Nanobody variants against an adhesin biosynthesis transcription regulatory protein

Target sequence, possibly one domain of the protein: MKKLRGIPLPEEKQGLVRYTCLCYRDLPKYTQEKIQRLCCEAGGAYSAALWEVMCTRETVTAIALRHHVGESTLYRARKEFYVRWFRKR

Starting nanobody (VHH): QVQLQESGGGLVQPGGSLRLSCAASGGTLGDPEASWVRQAPGEGREWVSSILSIGNPTFYADSVKGRFTIARDNVKNTLYLLMDSLKSDDTAVYYCAKKSVSRYGYSSDHWGQGTQVTVSS

Predicted structure:
Amino acid sequence: MKKLRGIPLPEEKQGLVRYTCLCYRDLPKYTQEKIQRLCCEAGGAYSAALWEVMCTRETVTAIALRHHVGESTLYRARKEFYVRWFRKR
Amino acid sequence: QVQLQESGGGLVQPGGSLRLSCAASGGTLGDPEASWVRQAPGEGREWVSSILSIGNPTFYADSVKGRFTIARDNVKNTLYLLMDSLKSDDTAVYYCAKKSVSRYGYSSDHWGQGTQVTVSS
Repeated sequence: MKKLRGIPLPEEKQGLVRYTCLCYRDLPKYTQEKIQRLCCEAGGAYSAALWEVMCTRETVTAIALRHHVGESTLYRARKEFYVRWFRKR
Repeated sequence: QVQLQESGGGLVQPGGSLRLSCAASGGTLGDPEASWVRQAPGEGREWVSSILSIGNPTFYADSVKGRFTIARDNVKNTLYLLMDSLKSDDTAVYYCAKKSVSRYGYSSDHWGQGTQVTVSS
């Protein structure tokens, strides 16, 4: 996985988040619920689109078109998702 | 093509509960996303909750989290919204919305006629 510029996390932490989300179906319920919660906190009404950005290998462009959402909105939500992953509740 | 019909609304006292249903015909529900949206008199639409067909994750607006539960039944092709601890601020017409696949993956929302929920003090 390539490090995303503009996300204030080292590559290892970005990778942890990304690959955990890609394994969504195999995660314990507690972790699935964390992912759902963070999608709501970071994405609001665009939570479902953000979930696809994090949990599938679809491109942001395809997801944005399918969900009728701007790409910049999804990129900002993605950044917030990564940052929130490591915050204490 | 897809027809959506909401039901289950009504008049309820604060603290009460309602279950809304949205029956889909002429197509499948929740592909890629099925949602509940509400509109109070004189206000814009407010997203309430969504469920995705992939992995079945659920999502809620902060204003309803912990009080509302979205669910779907693929056999009955029906979307549900379980509303508990209702407040006067929940008074609105509730709509179910379905994203549909268009050419090249574009989607558009389909709306039902809505069902009125009134929480009287």

The site is largely helical. The nanobody's CDR2 lies against target Gln36, Cys39, Cys40, Ser47, Ala48 and Trp51, while its framework Trp47 covers target loop residues Gly44 and Ala45. CDR1 and CDR3 reach target Arg66, His67 and His68.

All structures and outcomes here are model predictions, not experimental results. Residues are numbered sequentially along each chain, without an antibody scheme. Each candidate carries mutations in the parent, the best nanobody so far, and is compared with it.

1. What does p.Phe59Arg do to a CDR2 position whose ring rests against target Gln36, Cys39, Cys40, Ser47, Ala48 and Trp51? The candidate ranks far lower. It cannot be placed reliably on the target, probably because a charged side chain suits this largely nonpolar pocket poorly.

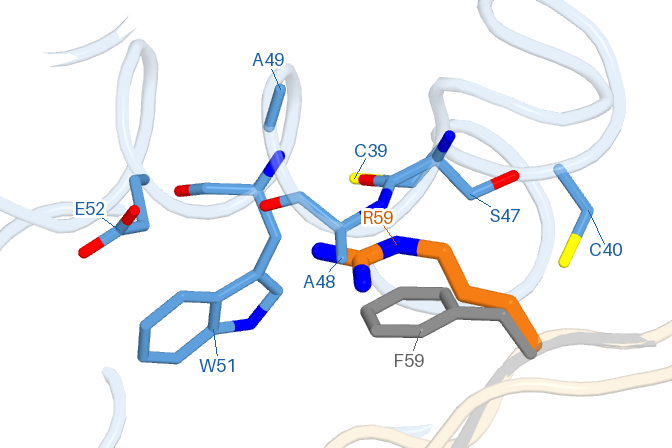
The p.Phe59Arg mutation overlaid on the parent's pose, with the old side chain gray, the new one orange and target residues, including Cys40 and Trp51, blue. The close-ups each come from a single predicted structure, whose polar contacts are dashed; the text follows the consensus of the predictions, so the two can differ.

2. Binder Pro57 lies against target Gln36 and Trp51, Phe59 fills the pocket, and Gly105 grazes target Leu65 and Arg66. How do p.Pro57Asp, p.Phe59Met and p.Gly105Tyr fare together? They are predicted to diminish binding greatly, leaving its geometry uncertain. Losing two rings beside target Trp51 is a plausible cause, though no mutation is isolated.

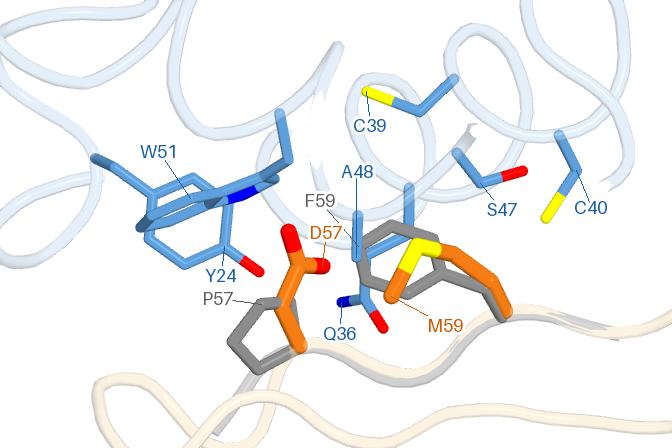
Mutations p.Phe59Met and p.Pro57Asp on the parent's pose, near target Gln36, Cys40 and Trp51.

3. What follows from p.Leu52Ser, p.Ile54Arg and p.Ser108Ile, when binder Leu52 contacts target Ala48 and Trp51, Ile54 meets that same tryptophan, and Ser108 has no lasting partner? The ranking is about the same, and the parent stays. Ser52 only brushes target Ala48 and Glu52, and Ile108 remains unengaged. Arg54 forms salt bridges with target Glu52 and Glu58 but nears the like-charged Arg66, while binder Thr58 loses its hydrogen bonds to target Gln36. Gains and losses may cancel.

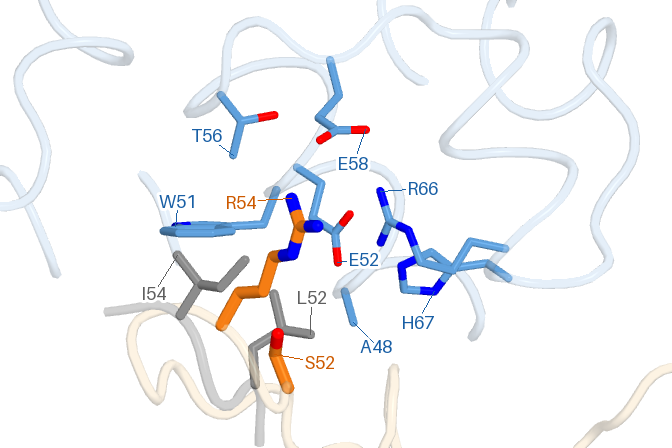
Mutations p.Ile54Arg and p.Leu52Ser, with target Ala48, Trp51, Glu52, Glu58 and Arg66.

4. Neither Gly30 in CDR1 nor Val101 in CDR3 touches the target consistently, so what comes of p.Gly30Asp and p.Val101Thr? This candidate is predicted to bind more tightly and becomes the parent. The new residues make no steady contact either, so the contacts do not explain the gain.

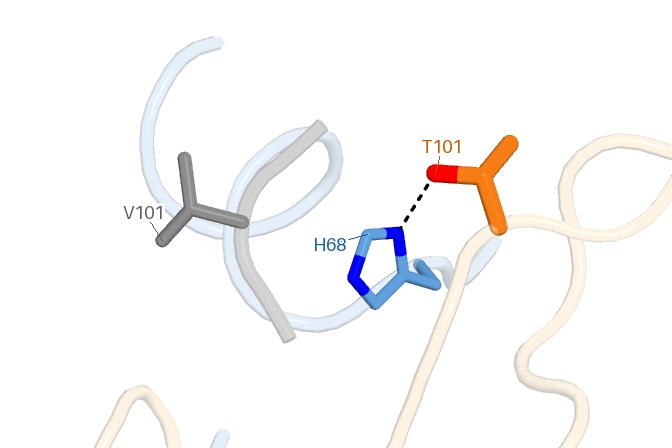
The p.Val101Thr mutation and target His68, with the previous binder overlaid on the new pose.

5. Binder Ser53 and Ser100 also lack regular partners. What is the effect of p.Ser53Trp with p.Ser100Gly? The pair is expected to hurt and is dropped. Neither replacement engages the target; the added bulk in CDR2 or flexibility in CDR3 might disturb loop shape.

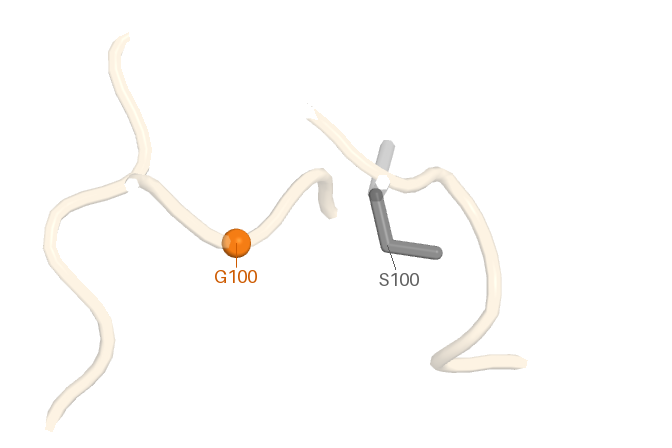
The p.Ser100Gly mutation, with the parent overlaid on the new pose and no target residue near enough to draw.

6. How does the packing of binder Pro57 and Phe59 around target Gln36 and Trp51 respond to p.Pro57Ala and p.Phe59Leu? The candidate is predicted to bind far more weakly. No dependable complex emerges. Both replacements are nonpolar but smaller, which suggests that hydrophobicity alone is not enough here.

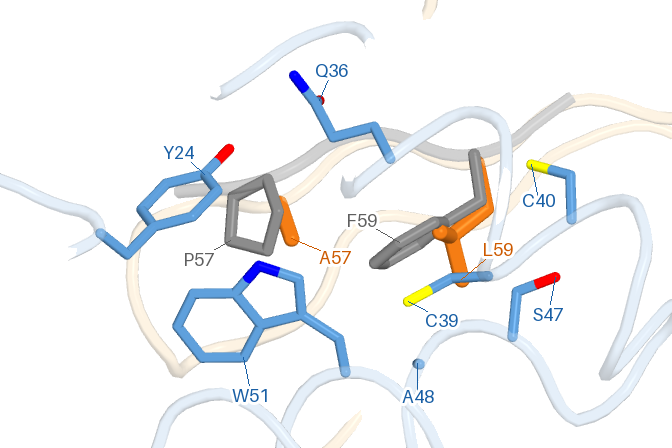
Mutations p.Phe59Leu and p.Pro57Ala on the parent's pose, beside target Gln36, Ala48 and Trp51.

7. Binder Pro32 leans on target Arg66, Thr58 hydrogen-bonds to target Gln36, and Ser107 skims target His67 and His68. Where do p.Pro32Tyr, p.Thr58Ile and p.Ser107Lys leave the design? It ranks higher, and all three are carried forward. Tyr32 hydrogen-bonds to target Glu52, Arg66 and His67 and packs against the first two. Ile58 keeps the backbone bond to target Gln36, and Lys107 lies against target Arg66 despite their like charges. Binder Asp109 gains a hydrogen bond to target His68, while binder Glu33 loses its packing against target Ala48 and its bond to His67. The tyrosine's network may drive the gain, but it is not tested alone.

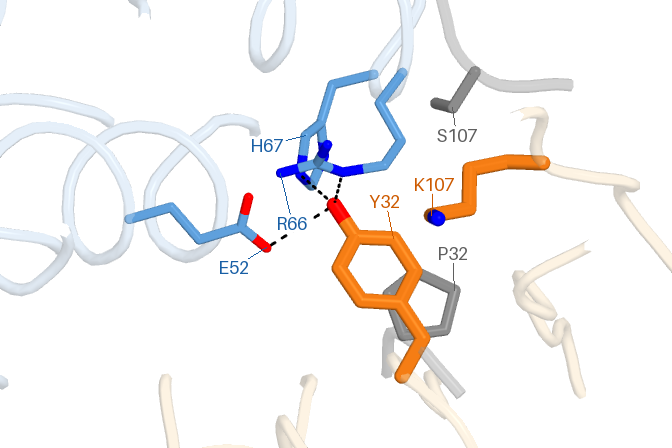
Mutations p.Pro32Tyr and p.Ser107Lys by target Glu52, Arg66 and His67, with the previous binder overlaid on the new pose.

8. With binder Tyr32 bonded to target Glu52, Arg66 and His67, and Phe59 in its pocket, what do p.Tyr32Phe and p.Phe59Leu bring? They are expected to hurt badly, and the nanobody's placement becomes unclear. The missing hydroxyl, the missing aromatic ring or both could be responsible.

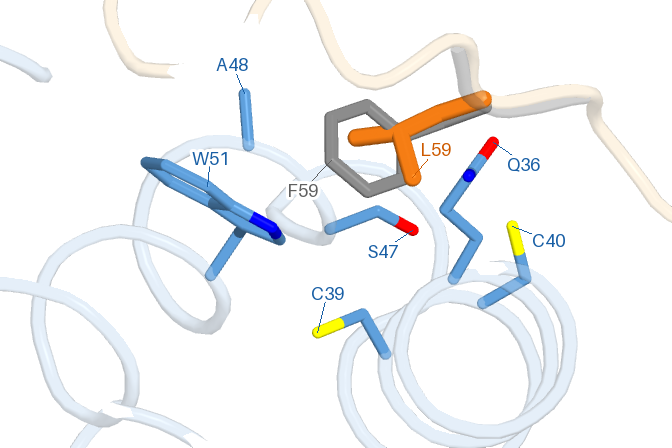
The p.Phe59Leu mutation on the parent's pose, among target Cys39, Cys40 and Trp51.

9. Binder Glu33 now only grazes target Ala48 and His67, while Pro57 and Phe59 still meet target Trp51. What about p.Glu33Leu, p.Pro57Thr and p.Phe59Leu? The trio ranks much lower, with no trustworthy contacts to inspect. Leu59 recurs in these large losses, which casts suspicion on it, though it always comes with other mutations.

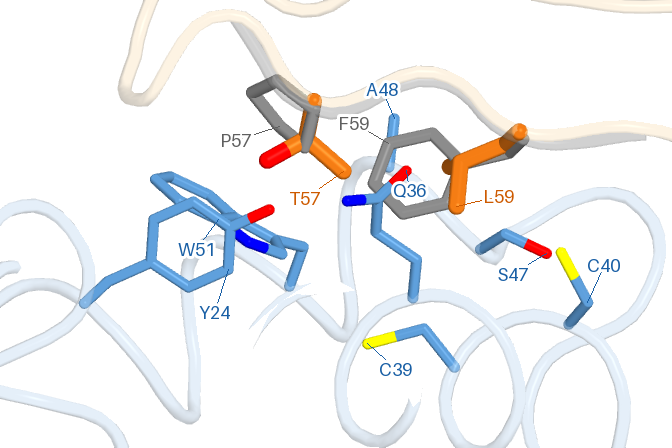
Mutations p.Phe59Leu and p.Pro57Thr on the parent's pose, near target Tyr24, Gln36 and Trp51.

10. And if p.Glu33Leu, at that light contact with target Ala48 and His67, is paired with p.Phe59Tyr in the pocket? Much weaker binding is predicted, without a well-defined arrangement. Tyrosine keeps the ring, but the pocket may not accommodate its hydroxyl; Leu33 could also be to blame.

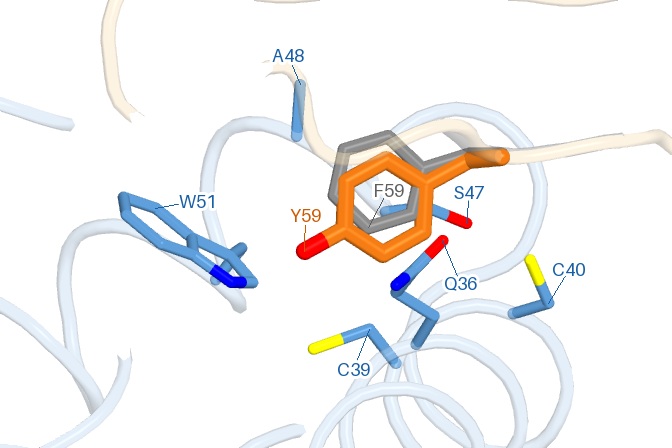
The p.Phe59Tyr mutation on the parent's pose, with target Cys39, Cys40, Ser47 and Trp51.

11. What happens with p.Pro57Trp and p.Lys107Gln, which replace a proline against target Gln36 and Trp51 and a lysine against target Arg66? They are predicted to diminish binding sharply. The new contacts cannot be assigned, but tryptophan may crowd the surface or release a loop that proline holds in shape. The glutamine's share is unknown.

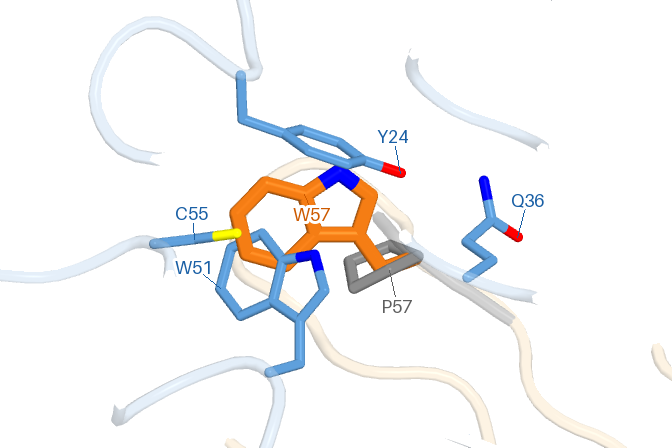
The p.Pro57Trp mutation on the parent's pose, near target Tyr24, Gln36, Trp51 and Cys55.

12. Binder Thr101 has no persistent target contact. Does restoring the starting residue with p.Thr101Val change anything? The rank hardly moves, so the parent keeps threonine. Val101 just brushes target Arg66, and these similarly shaped residues seem interchangeable. That hints that Asp30 supplies the gain in candidate 4, although the background differs.

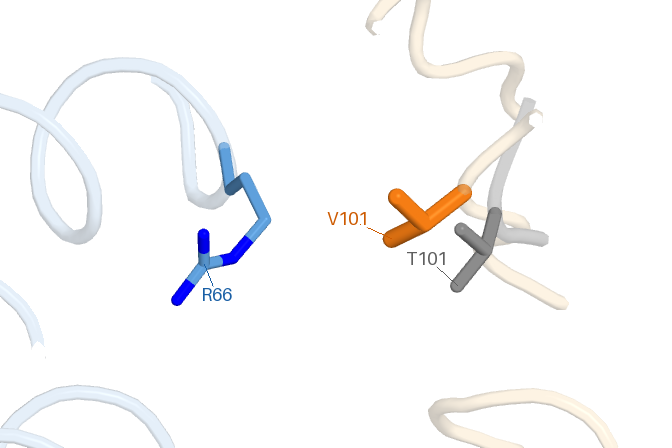
The p.Thr101Val mutation beside target Arg66.

13. Binder Lys107 sits against the positively charged target Arg66. How does the reversion p.Lys107Ser compare? It is predicted to boost binding, and this candidate becomes the parent. Ser107 still packs against target Arg66 and hydrogen-bonds to its backbone. That bond and the relief of repulsion probably outweigh the loss of binder Asp109's bond to target His68.

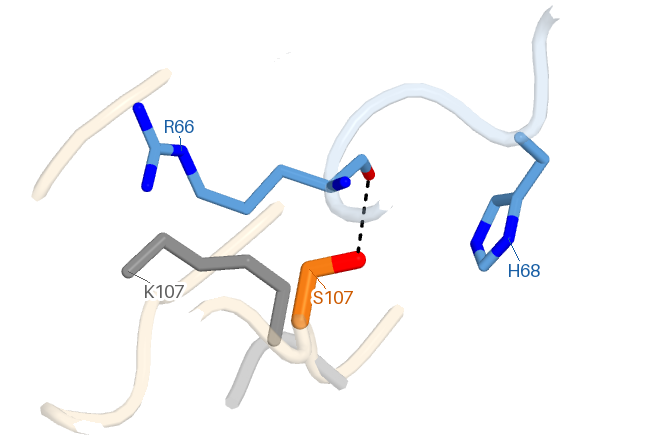
The p.Lys107Ser mutation with target Arg66 and His68.

14. Binder Glu33 lightly touches target Ala48 and His67, and Thr101 now skims target Arg66. What does shortening both through p.Glu33Asp and p.Thr101Ala do? The candidate ranks far lower and has no reliable placement. Such faint contacts do not explain so large a drop.

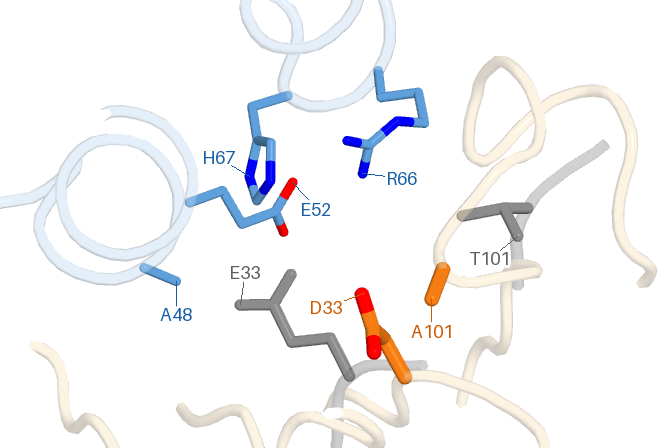
Mutations p.Glu33Asp and p.Thr101Ala, with target Ala48, Glu52, Arg66 and His67.

15. Binder Tyr32 bonds to target Glu52, Arg66 and His67, Pro57 meets target Gln36 and Trp51, and Asp109 grazes target His68. How do p.Tyr32Leu, p.Pro57Gly and p.Asp109Ile perform? Together they are expected to hurt severely, and the complex is poorly defined. Leucine cannot make the tyrosine's side-chain hydrogen bonds, and glycine may loosen CDR2, but the three effects cannot be separated.

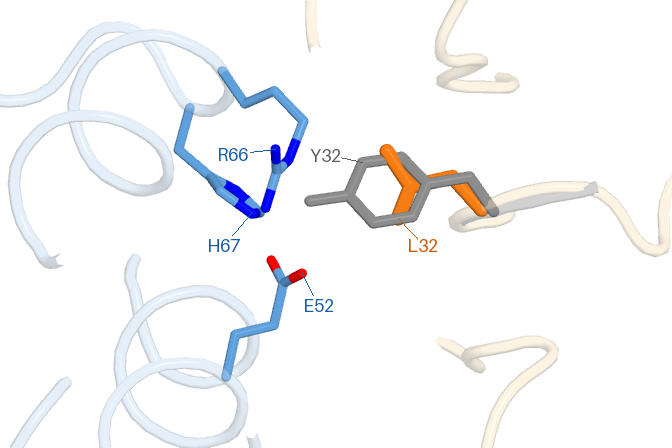
The p.Tyr32Leu mutation on the parent's pose, facing target Glu52, Arg66 and His67.

16. In CDR3, Lys99 makes slight contact with target Arg66, His67 and His68, Gly105 with target Arg66, and Asp109 with target His68. What results from p.Lys99Leu, p.Gly105Asp and p.Asp109Gln? The nanobody is predicted to bind far more weakly, in no clear orientation. The old contacts offer little explanation; altered charges or the loss of glycine's flexibility might reshape the loop.

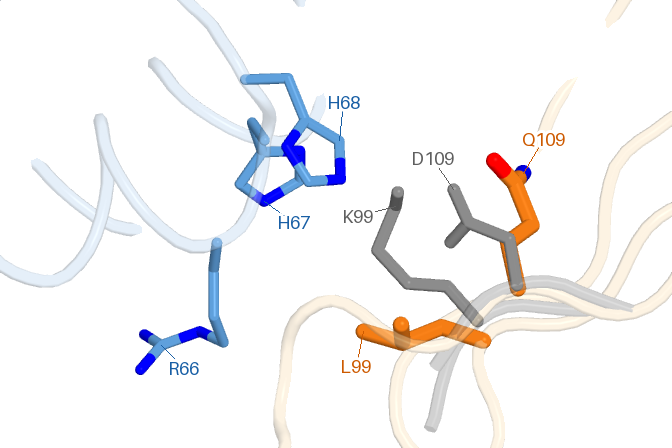
Mutations p.Lys99Leu and p.Asp109Gln on the parent's pose, near target Arg66, His67 and His68.

The best design overall is candidate 13: QVQLQESGGGLVQPGGSLRLSCAASGGTLDDYEASWVRQAPGEGREWVSSILSIGNPIFYADSVKGRFTIARDNVKNTLYLLMDSLKSDDTAVYYCAKKSTSRYGYSSDHWGQGTQVTVSS

It carries p.Gly30Asp, p.Pro32Tyr, p.Thr58Ile and p.Val101Thr, ranks far higher than the start, and has a confidently predicted interface.

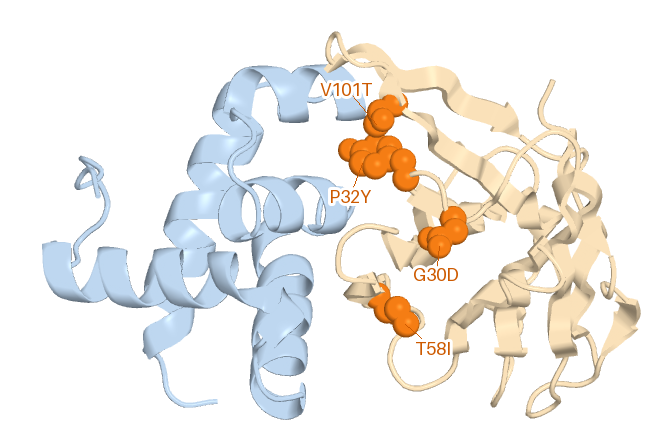
The final complex, with the target pale blue, the binder pale orange and side chains that differ from the start as orange spheres.

What does this target want from a binder? The predictions favor a closely fitted nonpolar CDR2 around target Trp51: Phe59 in the pocket, the compact Pro57 beside it, and Leu52 and Ile54 alongside, although these last two can be exchanged in a candidate that gains salt bridges. Binder position 58 offers a backbone hydrogen bond to target Gln36, and framework Trp47 covers target Gly44 and Ala45. On the polar side, the predictions favor binder Tyr32, which links target Glu52, Arg66 and His67, and a small, neutral Ser107 that bonds to the backbone of target Arg66.

They disfavor lysine next to that arginine and, above all, replacing binder Phe59 or Pro57. Every candidate that changes either ranks far lower, though only p.Phe59Arg is tested alone. Binder positions with faint contacts, such as 33 and parts of CDR3, also call for caution, since combined mutations there can greatly weaken predicted binding.